The target is a polyketide cyclase/dehydrase/lipid transport protein from Promicromonosporaceae.

Target sequence: MSGASTSGSGASGGNSSGPRRYRDVRAIPVGAPPEAVWRAVLDQVEVLGRPSWYVWLIGCRDRRAEGPRPLRPGSVVPGFRVTAADPPARLVLDGVHRFSVYTLTFLLLPDDDGGTRLEAHTDATFPGVLGAVYRLLVIDSGIHKIATRSIVTRVRRRTGPATG

Starting minibinder: NDSSGFSKKDIKVLKIIFKLIKKFFKKVKEAKEEGEDDDDDILDKLSKSDNKEDKMLAEAIEYMAAG

Co-folded model of the target and the binder:
């Protein structure tokens, strides 16, 4: 529930004089142990960051896959660079494009029943007037929340049924 | 004068993003039959569509998770 009304209000004080950092957390339960969810996150990050027309259009700093595999600090996928990896609990990705500087963090927290609470944390800034316009288009419209939810549900699908 | 600082390319990119988002929400509206599909179900359907434009749209929208 955390995202809709907060996102709908467009972040309090969006055009006030101070810098405004956007932060969002999307969390879902996954019926798989953290080690399996970890592998699914890595696989999803590889798919999310595949070379695409949009990555080139938006001007991402990181446009090509490179660096070590499996993903660890220094690994690059289109749109993201891994800056921390603490398997099976935490993966941190940084990125920059024409309009935003952003961090995407996956946290995998064990549940009491052998499952995992999967969290995707976004932390982003949108420098300048063009960054502010981009933020209106992508964040304030609700698109970013839809896209983030899609990521975590696809990770869950990779691990099988939520209860199984 | 160069202090206006706005690249014509950057403005063009923002216009394209606007059109992509508008097209996506139009697809959402059309899909909702008054009942509903979740928005991520609609995105998944677009990603699996035989229509190349739908797949390109889905790809772009999915990447907007990246800030």

All structures and binding outcomes here are predictions, with no experimental measurements behind them.

## Leu20Phe + Met64Leu

Which way does predicted affinity move with Leu20Phe + Met64Leu? Downward, so the starting design remains the template, the best design so far.

In the binder's first helix, Leu20 rests against target Trp53 and Tyr54, while the bulkier phenylalanine keeps only Trp53. In the third helix, Leu64 retains methionine's target partners, Tyr54, Val138 and Ile143. Binder Met56 also loses its backbone hydrogen bond to Trp53. Both mutations preserve hydrophobicity, suggesting a problem of shape, but either could be responsible.

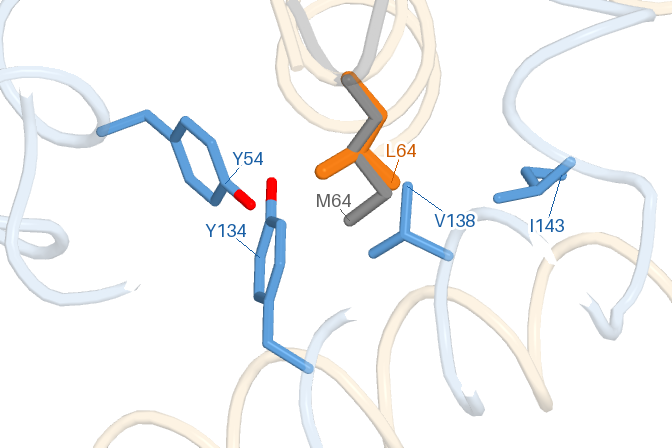
Met64Leu, with the old side chain gray, the new one orange, and target Tyr54, Val138 and Ile143 blue. These views use one predicted model apiece and draw its polar contacts as dashes; some don't hold up in repeat predictions, and the text doesn't count them.

## Asp10Ser + Ala66Met

Is it true that Asp10Ser + Ala66Met binds more poorly than the template? No, predicted binding is comparable, and the template stays.

Serine in the first helix gives up Asp10's salt bridge to target Arg98 and its contact with Leu130. In the binder's tail, Met66 meets target Phe80 and Tyr102, just as alanine does. The salt bridge looks dispensable, unless methionine is offsetting its loss.

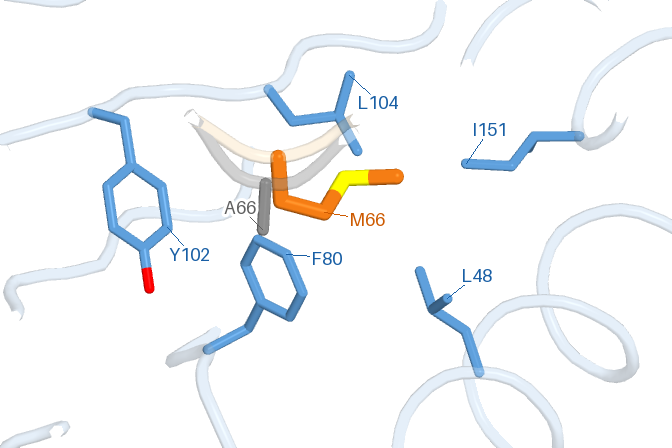
Ala66Met near target Phe80, Tyr102 and Leu104.

## Phe6Met

Does Phe6Met leave predicted binding better or worse? Neither; it looks about equal, and the mutation is set aside.

Phe6, in the binder's opening loop, lies against target Val129 and Leu130. Methionine finds no lasting contact, so this hydrophobic patch probably contributes little.

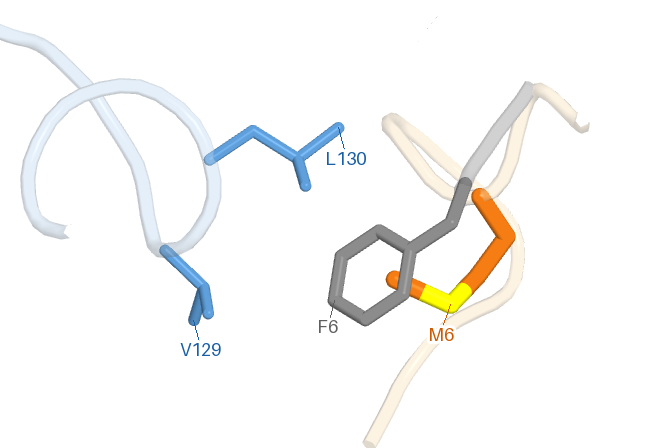
Phe6Met beside target Val129 and Leu130.

## Glu62Asp

Does the Glu62Asp mutant retain less affinity than the template? No, it is predicted to retain about the same, and Glu62 stays.

This third-helix residue forms a salt bridge with target Arg154. Aspartate is one carbon shorter but keeps both the charge and the bridge, which may explain the tolerance.

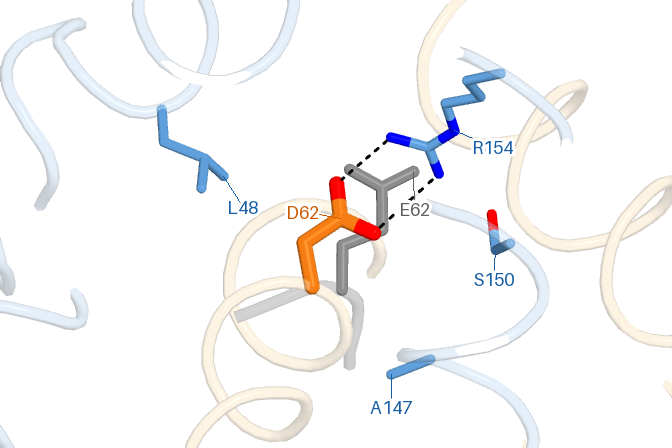
Glu62Asp near target Ser150 and Arg154.

## Asp39Pro + Ala65Ile

Where does computed affinity go with Asp39Pro + Ala65Ile? Upward, and this mutant becomes the template.

At the end of the third helix, Ile65 keeps alanine's backbone hydrogen bond to target His144 and its contacts with Thr148 and Ile151, while trading Ala147 for Leu104 on a target strand. The larger hydrophobic side chain plausibly fills space that alanine leaves open. Pro39 touches target Ile146 as aspartate does, and it starts the second helix, where proline's rigidity is often welcome. Either mutation, or both, could supply the gain.

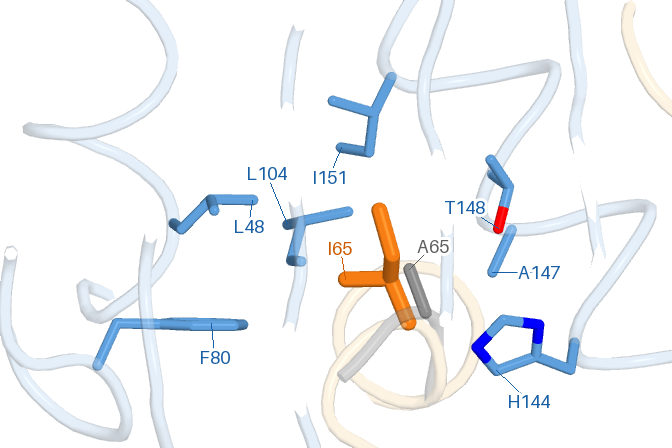
Ala65Ile among target Leu104, His144, Thr148 and Ile151.

## Phe6Ile + Phe24Tyr

Would a colleague be right to expect poorer binding from Phe6Ile + Phe24Tyr? No, modelled binding is comparable, and neither mutation is kept.

Ile6 in the opening loop holds on to target Leu130 but lets go of Val129. In the first helix, Tyr24 covers target Ile143 and Ile146 like the original ring, with no evident role for its added hydroxyl.

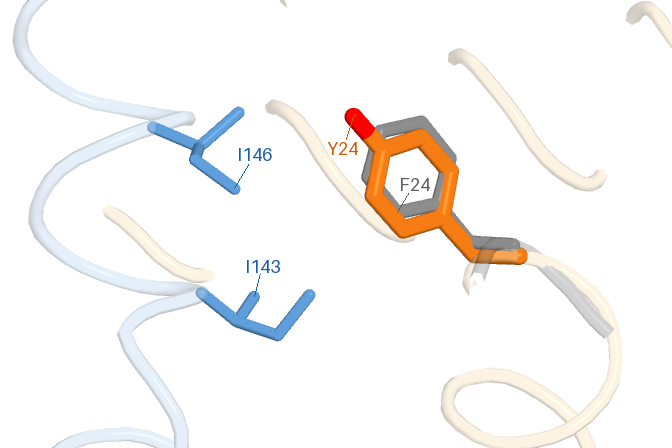
Phe24Tyr beside target Ile143 and Ile146.

## Asp44Gly + Ile65Gln

Is predicted binding better or worse with Asp44Gly + Ile65Gln? Far worse, so the template stands.

Glycine removes Asp44's salt bridge to target Arg157 and may loosen the binder's second helix. Gln65 keeps the backbone bond to target His144, but exchanges Leu104 for Leu48 and Ala147. Burying a polar amide in these largely hydrophobic surroundings is probably costly, though that effect cannot be separated from the glycine's.

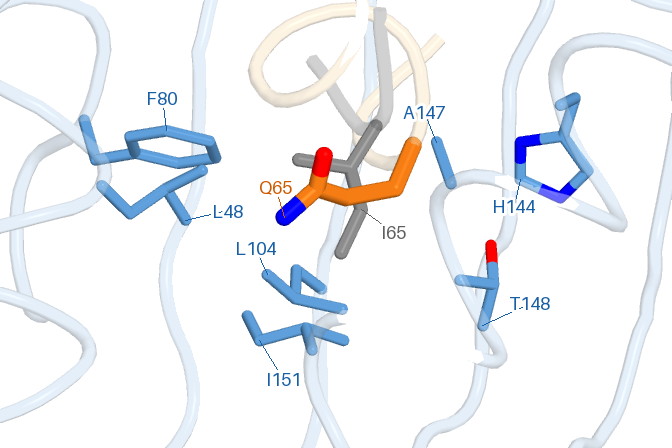
Ile65Gln among target Leu48, Leu104, Ala147 and Ile151.

## Asp40Val

Does the Asp40Val mutant retain less affinity than the template? No, it is predicted to hold more, and it becomes the new template.

Asp40, early in the second helix, leans on target Arg149 but no longer forms the salt bridge seen in the starting design. Valine keeps that contact and adds Ser150 and Thr153 along the same target helix. This lone mutation earns the credit, probably because a compact nonpolar group fits that surface better than an unpaired charge.

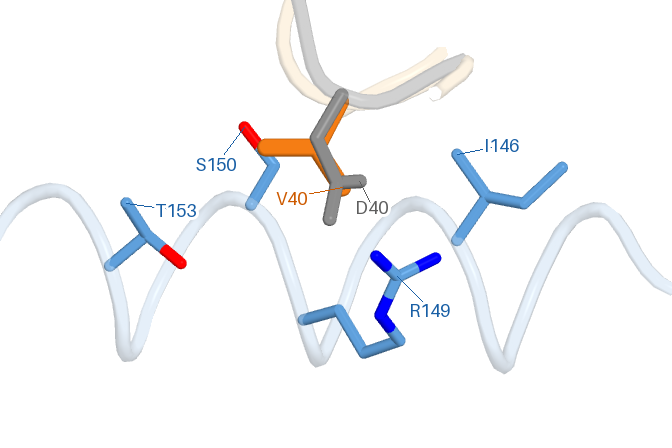
Asp40Val beside target Arg149, Ser150 and Thr153.

## Ile61Phe + Met64Leu

In which direction does Ile61Phe + Met64Leu move predicted affinity? Sharply downward, and both mutations are dropped.

Phe61 reaches beyond isoleucine's target partner, Ile143, to Ile146 and Ala147, while Leu64 keeps methionine's neighbours. Meanwhile, binder Ser47 and Glu62 lose hydrogen bonds to target Arg154 and Ser150, respectively. The ring may crowd the binder's third helix out of position. Met64Leu is also suspect, having appeared in an earlier setback, but never alone.

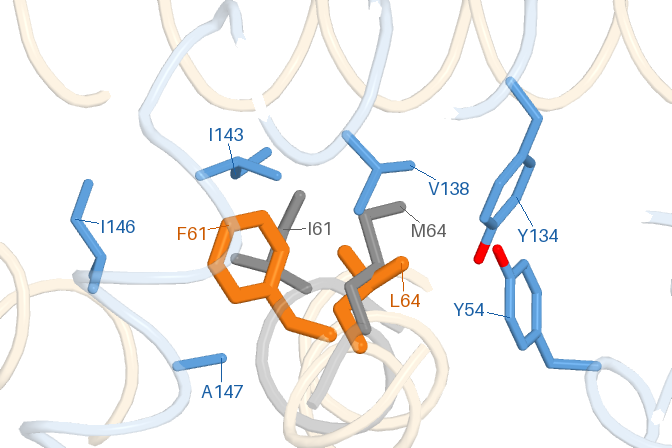
Ile61Phe + Met64Leu near target Tyr54, Ile143, Ile146 and Ala147.

## Glu62Thr

Is it true that Glu62Thr weakens binding? No, the prediction is comparable to the template's, and glutamate stays.

Threonine replaces the salt bridge to target Arg154 with a hydrogen bond, still touches Ile151 and loses Ser150. Binder Asp44 loses its own bridge to Arg154 too, so pairing that charge appears optional.

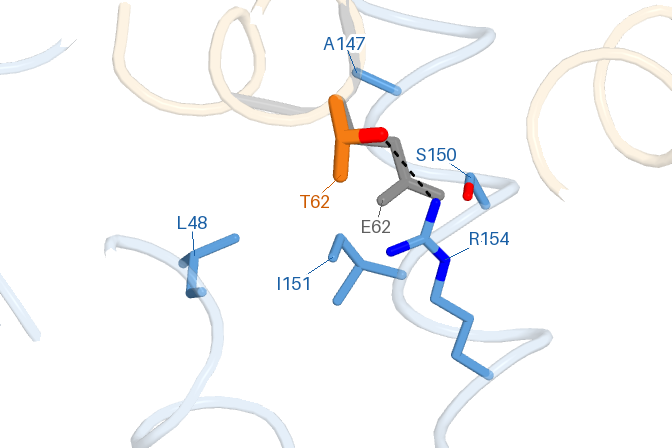
Glu62Thr near target Ser150, Ile151 and Arg154.

## Asp38Phe + Ser47Tyr

Does Asp38Phe + Ser47Tyr make for better or worse binding? Worse, by prediction, so the template is unchanged.

Asp38, in the loop before the second helix, forms a salt bridge with target Arg149, whereas phenylalanine has no stable partner. Within that helix, Ser47 hydrogen-bonds to target Arg154, whereas tyrosine only grazes Arg50 and Arg154. Each swap trades a polar interaction for a poorly engaged ring, and either could explain the decline.

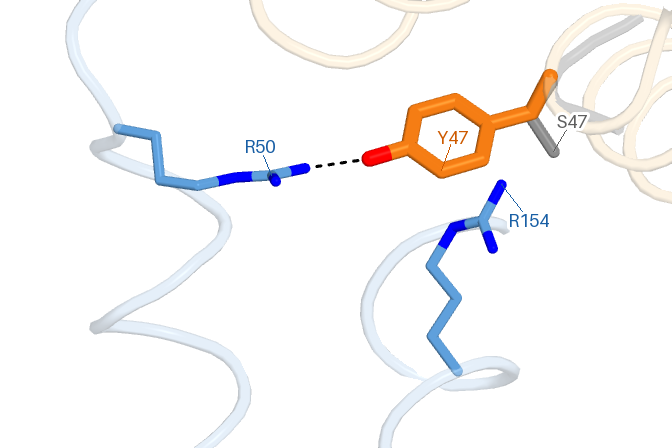
Ser47Tyr near target Arg50 and Arg154.

## Phe6Val + Tyr63Gly

Which way does modelled affinity shift with Phe6Val + Tyr63Gly? Hardly at all, and the template stays put.

Val6 keeps only target Leu130. In the third helix, Tyr63 nestles among target residues including Leu48, Tyr54, Val55, Ile58 and Phe80, and hydrogen-bonds to the backbone of Pro78 and Gly79. Glycine merely brushes Tyr54. Binder Met56 regains its bond to target Trp53 and binder Ile65 reaches Phe80, but the contacts do not really explain why so large a loss is tolerated.

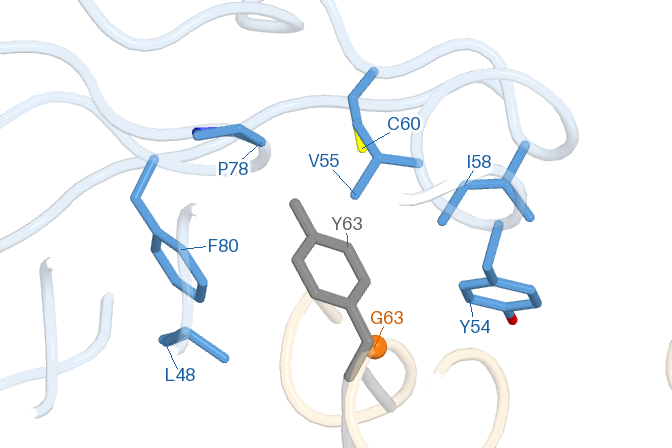
Tyr63Gly among target Tyr54, Val55, Ile58 and Phe80.

## Ile16Met

Is a suspicion that Ile16Met binds more poorly borne out? No, computed binding is comparable, and isoleucine remains.

Both side chains reach from the first helix to target Leu57, a hydrophobic contact that seems indifferent to branching.

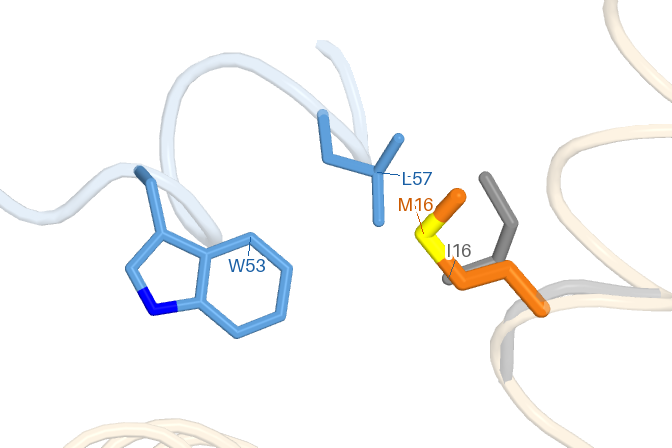
Ile16Met beside target Trp53 and Leu57.

## Phe25Gln

Does Phe25Gln help or hurt predicted binding? Neither; it looks about equal, and the template is retained.

Phe25 in the first helix sits against target Ser141 and Ile143, while glutamine only skims Ser141. The ring apparently adds little here.

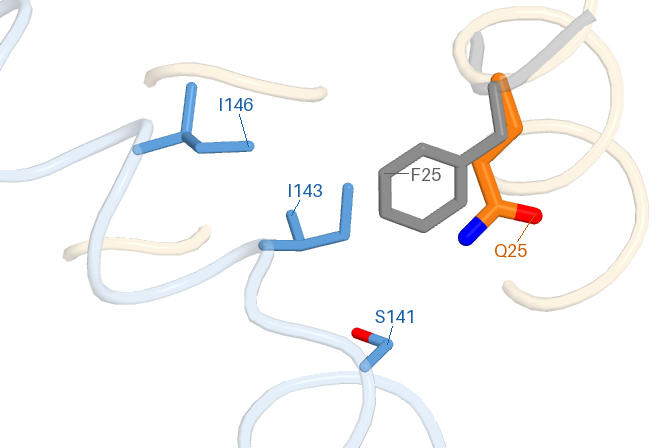
Phe25Gln near target Ser141, Ile143 and Ile146.

## Ala66Met

Does Ala66Met alone leave less affinity than the template has? No, expected affinity is about the same, so alanine stays.

From the binder's tail, Ala66 touches target Phe80 and Tyr102 and makes a backbone hydrogen bond to His97. Methionine keeps these and extends to Tyr54, Cys60 and Gly79. Binder Glu62, however, loses its contact with target Ser150. A wider footprint need not improve the prediction.

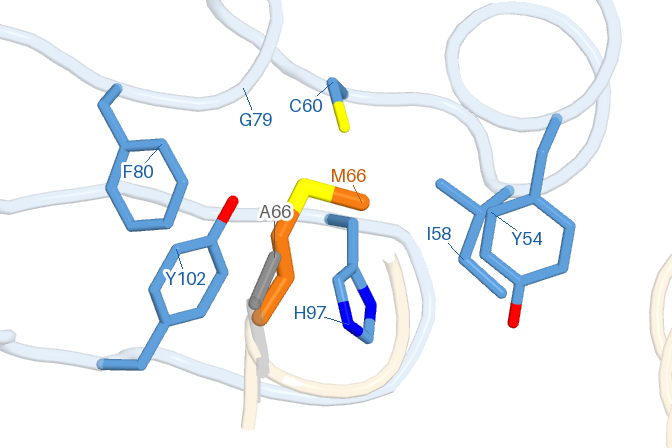
Ala66Met among target Tyr54, Cys60, Phe80, His97 and Tyr102.

## Glu62Val + Ala66Met

Does the Glu62Val + Ala66Met mutant retain less predicted affinity? No, it roughly matches the template, which carries on.

Valine keeps target Ile151 but cannot make glutamate's polar bonds to Ser150 and Arg154. Met66 again spreads out, adding a backbone hydrogen bond to target Tyr134. The result fits the tolerance already seen at both positions.

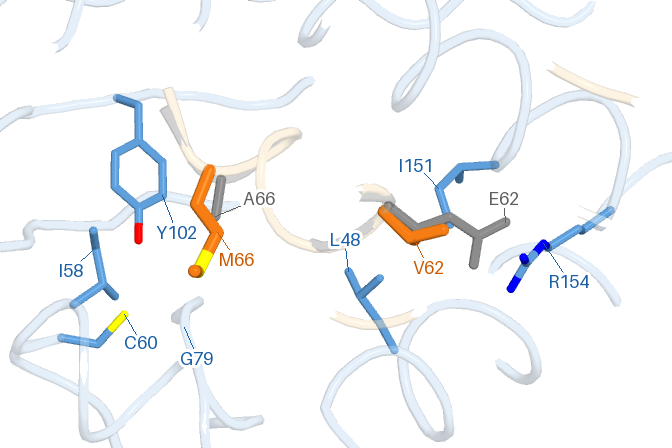
Glu62Val + Ala66Met near target Cys60, Tyr102, Ile151 and Arg154.

## Ser7Tyr + Ile65Val

Where does Ser7Tyr + Ile65Val take predicted affinity? Nowhere much, and neither mutation is adopted.

In the opening loop, Ser7 has no regular partner; tyrosine finds target Leu130 as binder Phe6 loses its hold there. Val65 touches target Leu48 instead of Leu104 and keeps Thr148, Ile151 and the His144 backbone bond. A smaller branched hydrophobic residue seems acceptable, at least in this pairing.

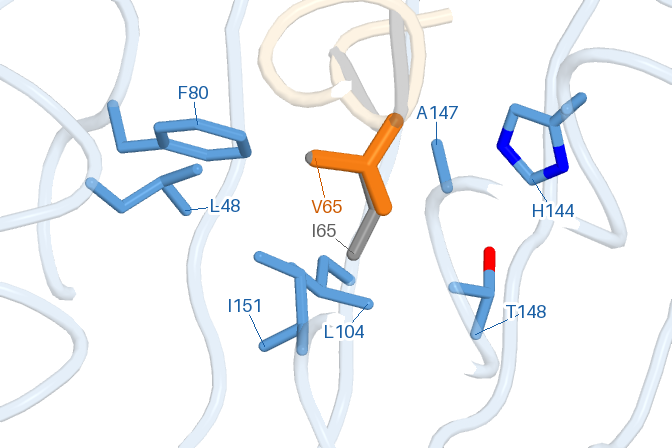
Ile65Val among target Leu48, Leu104, Thr148 and Ile151.

## Glu62Asn

Is it fair to expect Glu62Asn to bind more poorly? No, modelled binding is comparable, and the template holds.

Asparagine preserves the hydrogen bond to target Ser150 but loses Ile151 and the Arg154 salt bridge. Again, binder position 62 seems not to need a charge.

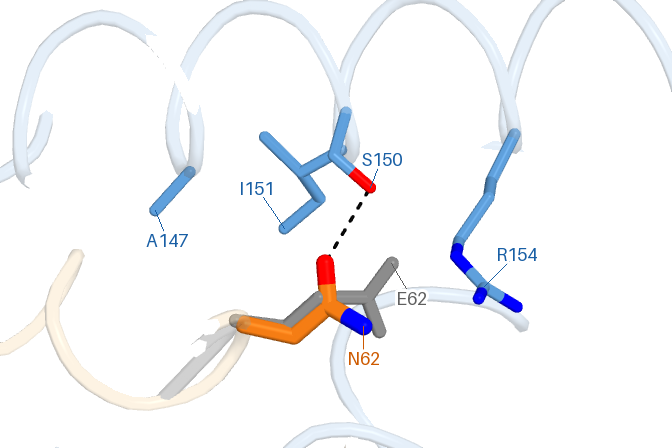
Glu62Asn near target Ser150, Ile151 and Arg154.

## What this target wants

The best design carries Asp39Pro + Asp40Val + Ala65Ile. It is predicted to bind better than the starting design, and its interface is modelled with confidence.

Final sequence: NDSSGFSKKDIKVLKIIFKLIKKFFKKVKEAKEEGEDDPVDILDKLSKSDNKEDKMLAEAIEYMIAG

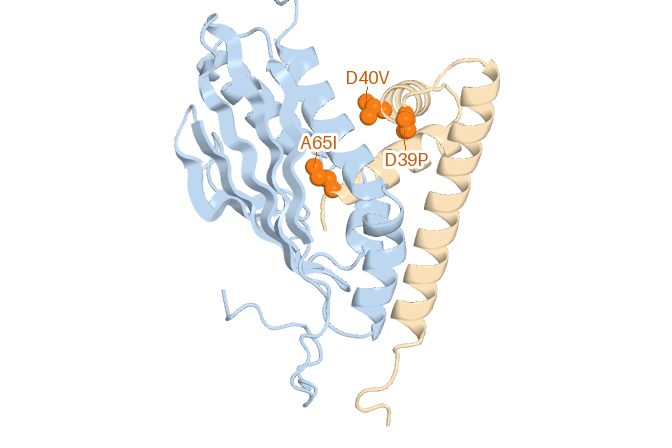
The final complex, with the target pale blue, the binder pale orange and the side chains that differ from the start as orange spheres.

The predictions favor a broad hydrophobic face with polar partners for the target's arginines. The binder's first helix lays Val13, Leu14, Ile17, Leu20 and Ile21 across target residues including Trp53, Phe99, Tyr134 and Leu137, though of these binder positions only 20 is tested. The third helix adds Ile61 and Met64 around target Ile143.

The clearest preference is for valine over aspartate at binder position 40. Isoleucine or valine suits position 65, although the gain from isoleucine comes together with Pro39. Binder Asp38, Asp44 and Ser47 are worth keeping opposite target Arg149, Arg157 and Arg154.

The predictions argue against aromatic rings at binder positions 20, 38, 47 and 61, leucine at 64, glycine at 44 and glutamine at 65, though each warning rests on paired mutations. Positions 6, 7, 10, 16, 24, 25, 62, 66 and even 63 tolerate the substitutions tried without improving. Overall, the predictions favor modest hydrophobic side chains that fit along the target helix from His144 to Arg154, and show little reward for bulk alone.